# Fitting a helical minibinder to a response regulator

This site mixes aromatic rings and prolines with charged and polar side chains. The chemical problem is to cover the greasy surface while leaving each charge either a partner or access to water.

The target is a response regulator from a Verrucomicrobiota bacterium, possibly just one domain of it, and the binder has 64 residues. All structures and effects on binding described here are computed, and none is measured.

Target sequence: MTRQPGHLTILLVENHEDTITYVRRFLEHYGHEVRVGRTVQEALAQVEQKEPDVILSDIGLPDGDGWNLLQQLRLKTKAYAIAMSGFGARADLDRSLAAGYQDHLVKPFAPNKLLDALRRAEQWLGNR

Starting binder: MTEKEKEIVKDIKIIARSYARNADQLAEAPNIPSGRLRRKLKEDYVTQMGFAAIVIGILINQLL

Here is the predicted structure of the unmutated complex.
Amino acid sequence: MTRQPGHLTILLVENHEDTITYVRRFLEHYGHEVRVGRTVQEALAQVEQKEPDVILSDIGLPDGDGWNLLQQLRLKTKAYAIAMSGFGARADLDRSLAAGYQDHLVKPFAPNKLLDALRRAEQWLGNR
Amino acid sequence: MTEKEKEIVKDIKIIARSYARNADQLAEAPNIPSGRLRRKLKEDYVTQMGFAAIVIGILINQLL
Repeated sequence: MTRQPGHLTILLVENHEDTITYVRRFLEHYGHEVRVGRTVQEALAQVEQKEPDVILSDIGLPDGDGWNLLQQLRLKTKAYAIAMSGFGARADLDRSLAAGYQDHLVKPFAPNKLLDALRRAEQWLGNR
Repeated sequence: MTEKEKEIVKDIKIIARSYARNADQLAEAPNIPSGRLRRKLKEDYVTQMGFAAIVIGILINQLL
């Protein structure tokens, strides 16, 4: 299936409803399609239904963590993966890389940092 | 109002209430005894409020 330029299908993995509302509306304003997984199990089911271009995942999830989630997802998808967390220590960044994340957004971050990460995702997807 | 406009207004109300709740939580942060937890909550709430402010502006512009 051919991806439209500037349009990404994004799996947002996040359990806080307020954050889902904000981030989804923000991403949709910039022309992206957003699907939501609120738990590890929901995120796995969403990928089975439709492979995303981008996975944007909080590391802290109610039924596991975003590092383990991506390790499982890498069996099924090559999506560009972006981690979100308040954990910015070198060990946490190294753990995100080892799990297969290509980007890690450390809270607090300005929404423009999310746009920067998505620009990198488009470049990566266009070169693969 | 159209159904799309009703949905936009609903989202603005949800986001504005969440913004106010986050601001109240930040005002109470000095009372949290754990310094590590206090810092983590501030970081989460600041990020959430930044997105909320931008998204509210986007949604209001869609009503104009």

Each design is made from, and compared with, the current lead, which at first is the starting binder.

## 1. F51P

What happens when proline replaces F51 in the binder's second helix?

Predicted binding is reduced. F51 lies among the target's Y22, V23, F26, F109, P111 and L114, whereas the proline design cannot be placed reliably. Proline removes the aromatic ring and a helical backbone hydrogen bond, and either loss could matter. The binder keeps F51.

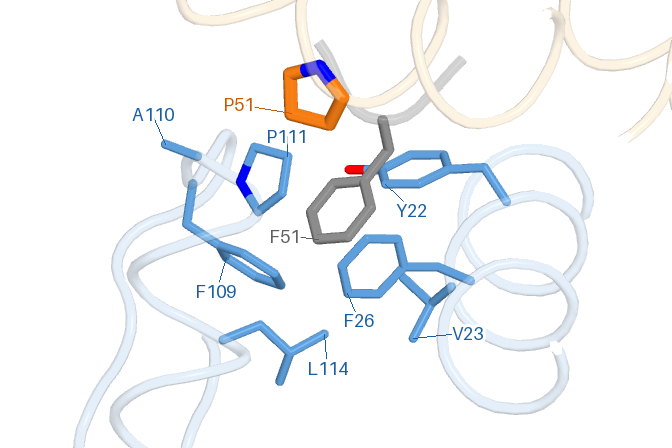
F51P beside target Y22, F26, F109 and P111, with the old side chain in gray, the new one in orange and target residues in blue. These views use one predicted model apiece and draw its polar contacts as dashes; only those that persist from model to model count as bonds in the text.

## 2. F51Y

How does tyrosine fare at the same binder position?

It scores about level with the current lead and is not adopted. Tyrosine keeps the ring and adds a hydroxyl, which may explain the tolerance. The modelled complex is uncertain, however, so it is unclear whether the ring still sits in the target's hydrophobic patch.

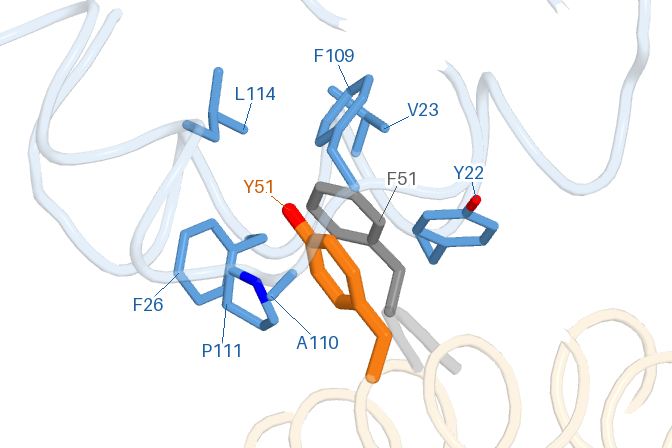
F51Y with target Y22, V23, F26, F109 and P111.

## 3. E7D

Does shortening the acidic E7, in the binder's first helix, matter?

Predicted binding is essentially unchanged. E7 has no lasting contact with the target, and D7 only grazes target R25. Binder L59 also comes to rest against R25, without evident benefit. Position 7 appears peripheral, and E7 stays.

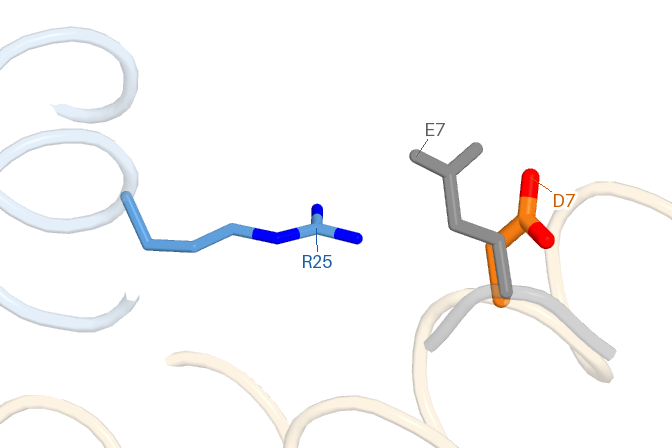
E7D near target R25.

## 4. F51L

What follows from exchanging binder F51 for leucine?

The design is predicted to bind about as tightly as the current lead, which stays in place. Of the ring's target partners, leucine retains only Y22 and P111. The binder also moves: its D11 and I14 reach target T21 and its I14 meets target D18, while its S18 loses packing with target Y22 and its E43 leaves target K107 and P108. The gains may offset the losses.

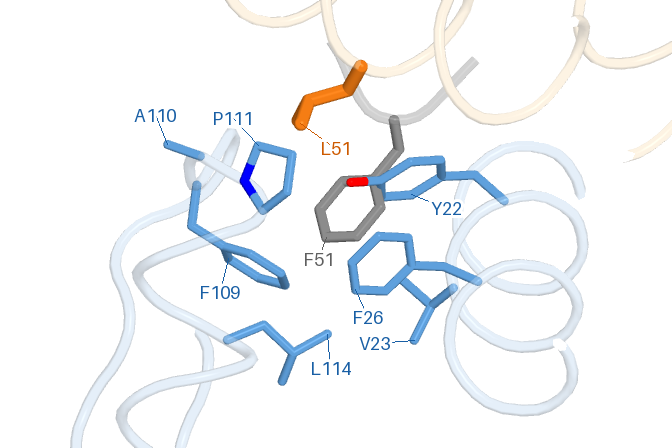
F51L among target Y22, F26, F109 and P111.

## 5. F51E

How does the binder respond to glutamate at position 51?

It scores below the current lead, and the replacement is dropped. No dependable arrangement of the complex emerges. A likely reason is that a carboxylate in the ring's place would have to shed water among largely nonpolar target side chains.

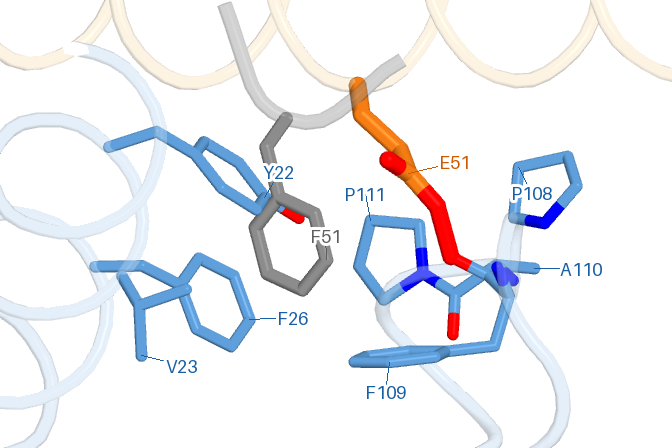
F51E with target Y22, F26, P108, F109 and P111.

## 6. V55Y

What does tyrosine do in place of V55, a turn further along the binder's second helix?

Weaker binding is predicted, so V55 remains. Valine fits against target R25 and F26, while the tyrosine design has no trustworthy placement. The much larger ring may be too bulky for that space.

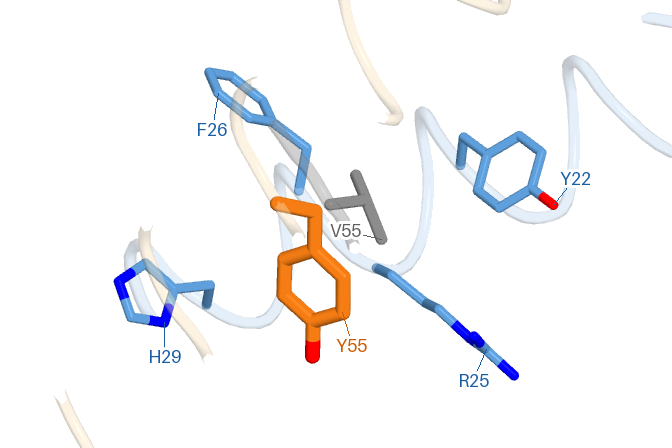
V55Y beside target Y22, R25, F26 and H29.

## 7. I58E

What is the effect of glutamate at binder I58, late in the second helix?

Predicted binding is reduced, and I58 is retained. Isoleucine rests against target H29, but the new complex is too uncertain to show what glutamate does. Losing a well-fitted nonpolar contact with the histidine ring is a plausible cause.

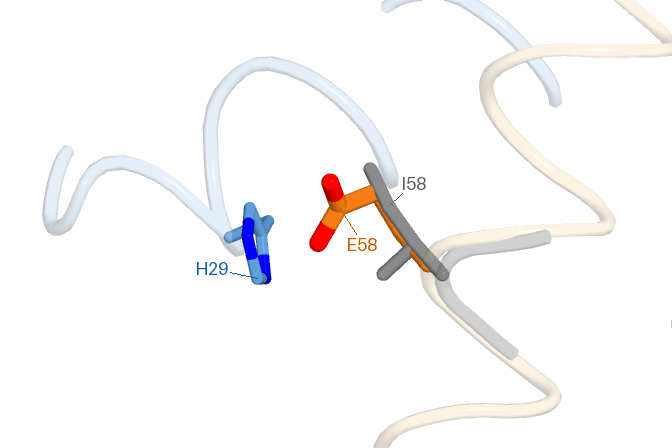
I58E near target H29, with the variant superimposed on the earlier design's pose.

## 8. D11E/E43R

What comes of lengthening the acid at binder position 11 while reversing the charge at position 43?

Together, the replacements improve predicted binding. In the first helix, E11 keeps the salt bridge that D11 makes with target R25. In the second, R43 touches target G86 as well as K107 and P108, the partners of E43. Binder Q62 gains a hydrogen bond to R25, while binder T47 loses one to the backbone of target F109 and binder S18 loses packing with target Y22.

Neither replacement can be credited alone. Both are carried forward in the current lead.

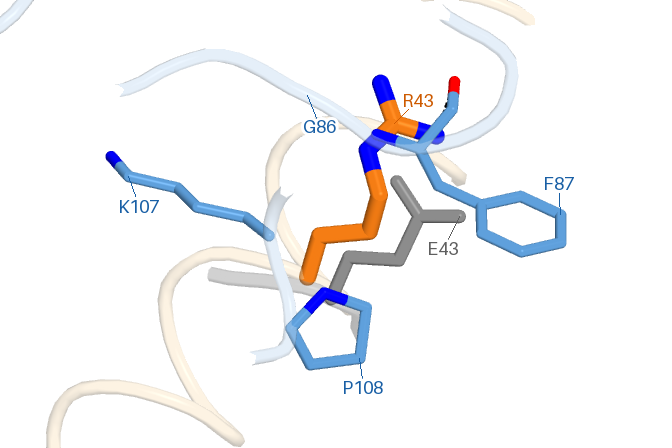
E43R with target G86, F87, K107 and P108.

## 9. I54E

How does glutamate fare in place of I54 in the binder's second helix?

This design scores far above the current lead and succeeds it. I54 touches target F26 and P111, whereas E54 keeps only P111. The binder settles differently, bringing its E11 and I15 against target T21 and its I14 against target D18. Binder S18 gives up its hydrogen bond to target Y22, and binder R43 leaves target K107 and P108.

E54 forms no salt bridge with the target, so its own contacts do not explain the gain. The benefit may come from the new seating of the first helix.

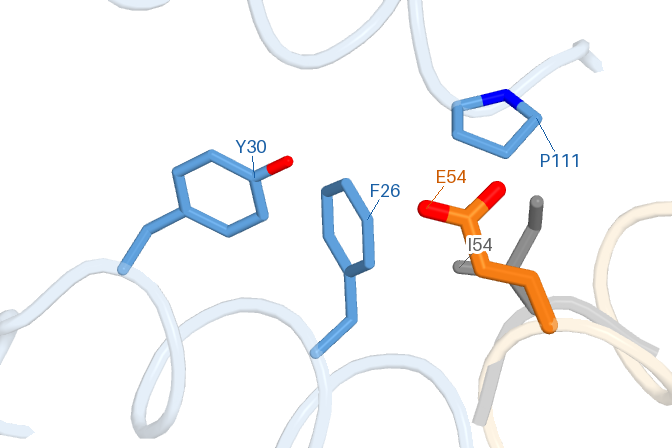
I54E beside target F26, Y30 and P111.

## 10. F51I

With E54 in place, what happens when binder F51 becomes isoleucine?

Predicted binding is greatly reduced, and F51 stays. Isoleucine keeps target Y22, F26 and P111 and adds V23, but loses F109 and A110. Binder R43 returns to target K107 and P108 and hydrogen bonds to the G86 backbone, while the first helix's new contacts with target D18 and T21 disappear.

Leucine is tolerated in the starting binder, so a ring is not always required. Isoleucine's branching near the backbone may fit poorly, or this seating may depend more on phenylalanine.

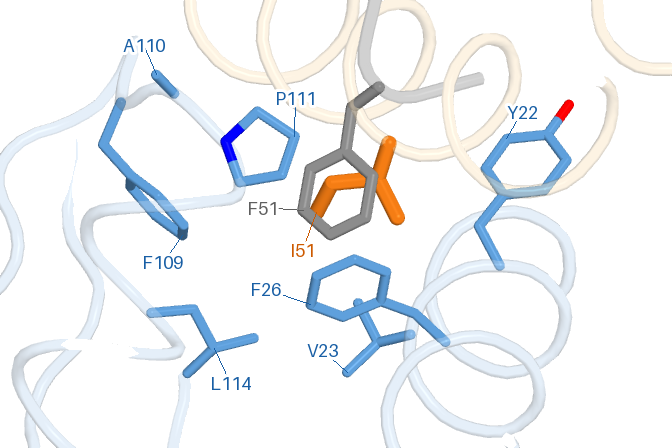
F51I among target Y22, V23, F26, F109, A110 and P111.

## 11. I14L

Does it matter if I14, in the binder's first helix, becomes its isomer leucine?

The design is predicted to bind more weakly and is set aside. I14 leans on target D18, but L14 finds no consistent partner. Binder E11 and I15 lose target T21, and binder S18 and R43 regain their older contacts. Isoleucine's shape seems to help hold the newer seating.

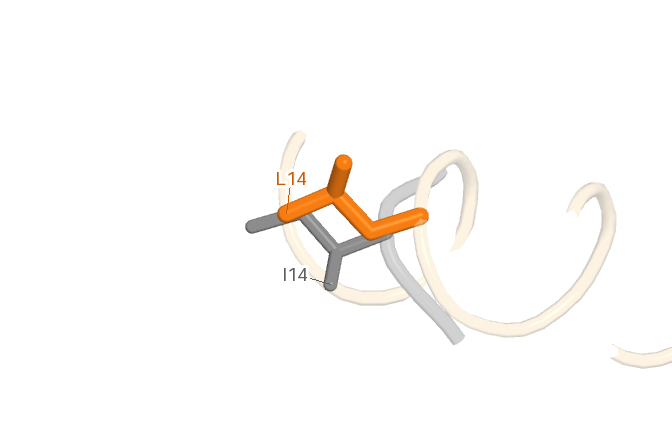
I14L with the old binder overlaid on the new pose and no target residue near enough to draw.

## 12. I58L

And what does the same exchange do at binder position 58?

It scores far below the current lead, so I58 is kept. Both side chains touch target H29, and the contacts do not account for so large a drop. Hydrophobicity alone is apparently insufficient here.

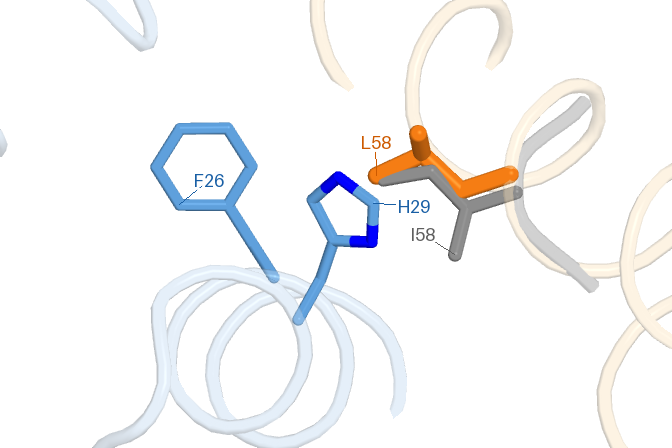
I58L beside target F26 and H29.

## 13. A52K

What happens when lysine replaces the small A52 in the binder's second helix?

Predicted binding is improved, and this design becomes the current lead. A52 by now makes no regular contact with the target, whereas K52 reaches target Y22. Lysine can lay its methylene groups or positive charge against an aromatic ring, which may supply the gain.

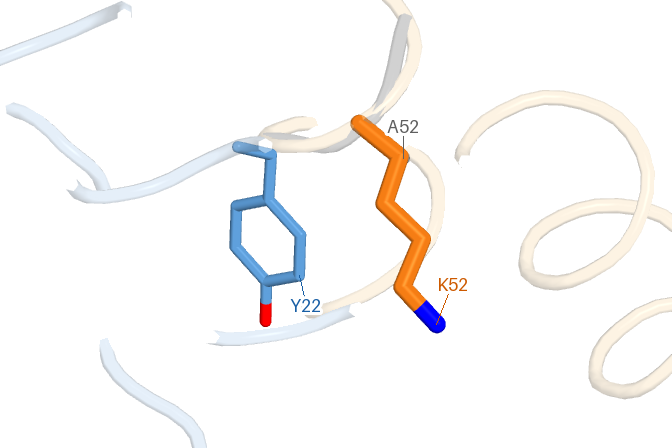
A52K next to target Y22.

## 14. E11K

What is the result of reversing the charge at binder position 11?

Much weaker binding is predicted, and the replacement is discarded. In the current lead, E11 forms salt bridges with target R24 and R25. K11 still touches target T21 and R25, but loses the bridges and brings a positive charge close to R25. Attraction probably gives way to repulsion.

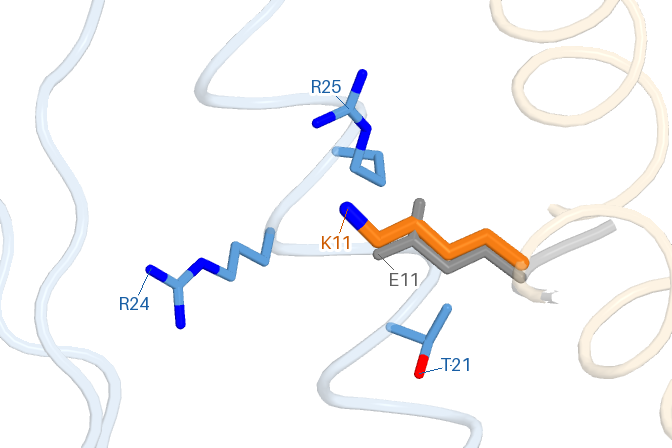
E11K with target T21, R24 and R25.

## 15. T47L

How does leucine compare with T47 in the binder's second helix?

The two score about the same, and T47 stays. Each lies against target P108, F109 and A110. This loop seems to accept either side chain, with no clear reward for extra nonpolar bulk.

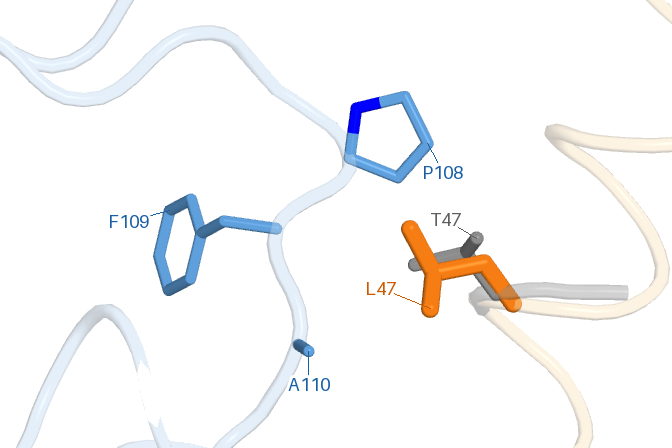
T47L beside target P108, F109 and A110.

## 16. R21Q

What follows when neutral glutamine replaces R21 in the binder's first helix?

Predicted binding is about unchanged. The arginine's salt bridge to target D18 disappears, and glutamine makes no persistent contact in its place. The bridge may contribute little, as is common when water competes for both charges. The current lead keeps R21.

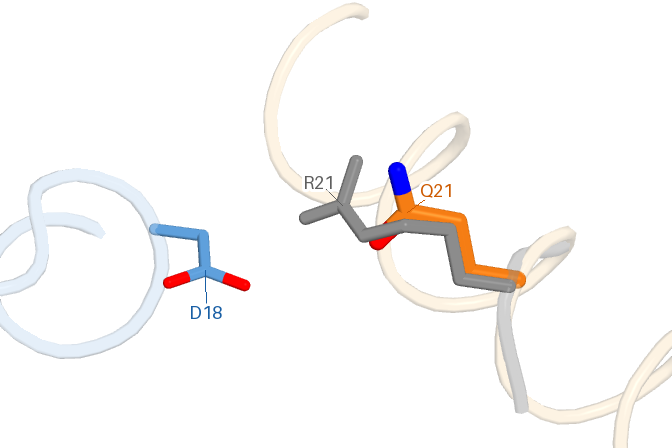
R21Q near target D18.

## 17. E11D

What does returning binder position 11 to aspartate do?

The design is predicted to bind more tightly and takes over as the current lead. D11 keeps the salt bridges to target R24 and R25 and the contact with T21, though it no longer lies along R25. The shorter acid may hold the same charge pairs at a smaller cost in flexibility. Because the binder has changed since design 8, this does not settle which replacement helps there.

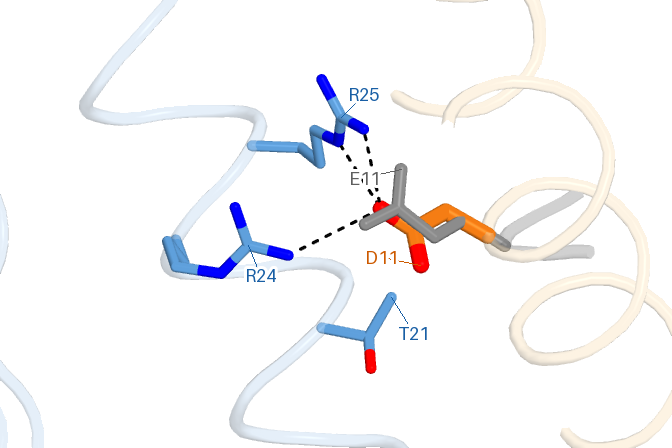
E11D with target T21, R24 and R25.

## 18. K52R/I58V

How does the binder fare with arginine at position 52 and valine at position 58?

The pair scores below the current lead, and neither replacement is kept. R52 preserves the contact with target Y22 and adds a salt bridge to target D18, while V58 still touches target H29. The other results at position 58 cast suspicion on valine, but this design cannot separate the two effects.

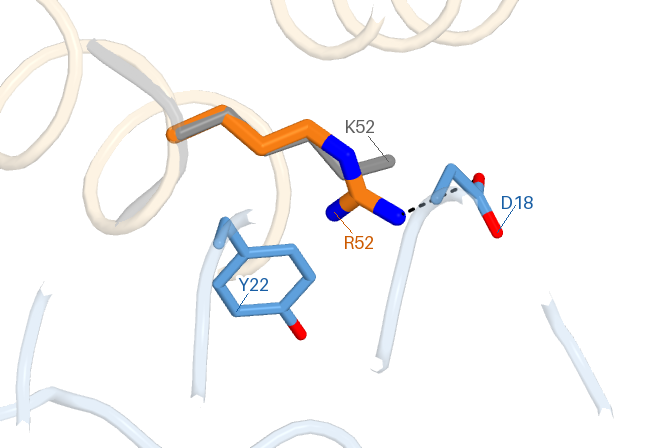
K52R beside target D18 and Y22.

## 19. F51P

What does proline at binder position 51 do in the current lead?

Predicted binding is sharply reduced, so F51 remains. Phenylalanine spans target Y22, F26, F109, A110 and P111, while proline reaches only P111. Binder T47 also loses target F109, and binder E54 loses target P111. This suggests an uncovered hydrophobic patch and perhaps a distorted helix.

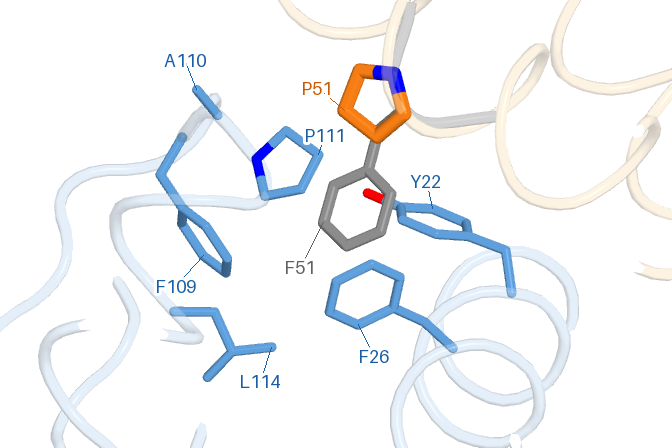
F51P among target Y22, F26, F109, A110 and P111.

## What the predictions favor

The best design overall is design 17, which scores far above the start and has a confidently modelled interface. It carries E43R/A52K/I54E, with position 11 back at its original aspartate.

Final binder: MTEKEKEIVKDIKIIARSYARNADQLAEAPNIPSGRLRRKLKRDYVTQMGFKAEVIGILINQLL

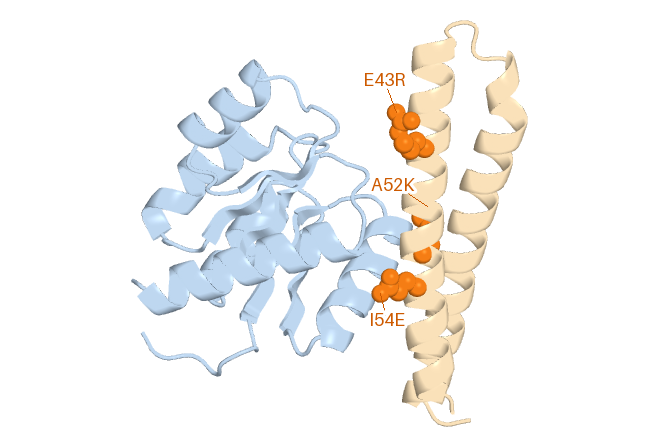
The whole final complex, with the target in pale blue, the binder in pale orange and the side chains that differ from the start as orange spheres.

On the binder's second helix, the predictions favor phenylalanine at 51 to cover the target patch around Y22, F26, F109 and P111. Around it they favor lysine at 52 against target Y22, compact valine at 55 against Y22 and F26, and isoleucine at 58 against H29. Glutamate is strongly preferred to isoleucine at 54, possibly for the way it seats the binder.

On the first helix, they favor an acid at 11, preferably aspartate in the final setting, paired with target R24 and R25. Binder I14 and I15 cover the target's D18, T21 and Y22, and binder S18 hydrogen bonds to D18. Binder positions 7, 21 and 47 tolerate the replacements tried, and R43 is not among the final contacts.

The predictions disfavor proline, glutamate or isoleucine at 51, a positive charge at 11 and a bulky ring at 55. They also disfavor glutamate at 58, and even the conservative change to leucine at 14 or 58.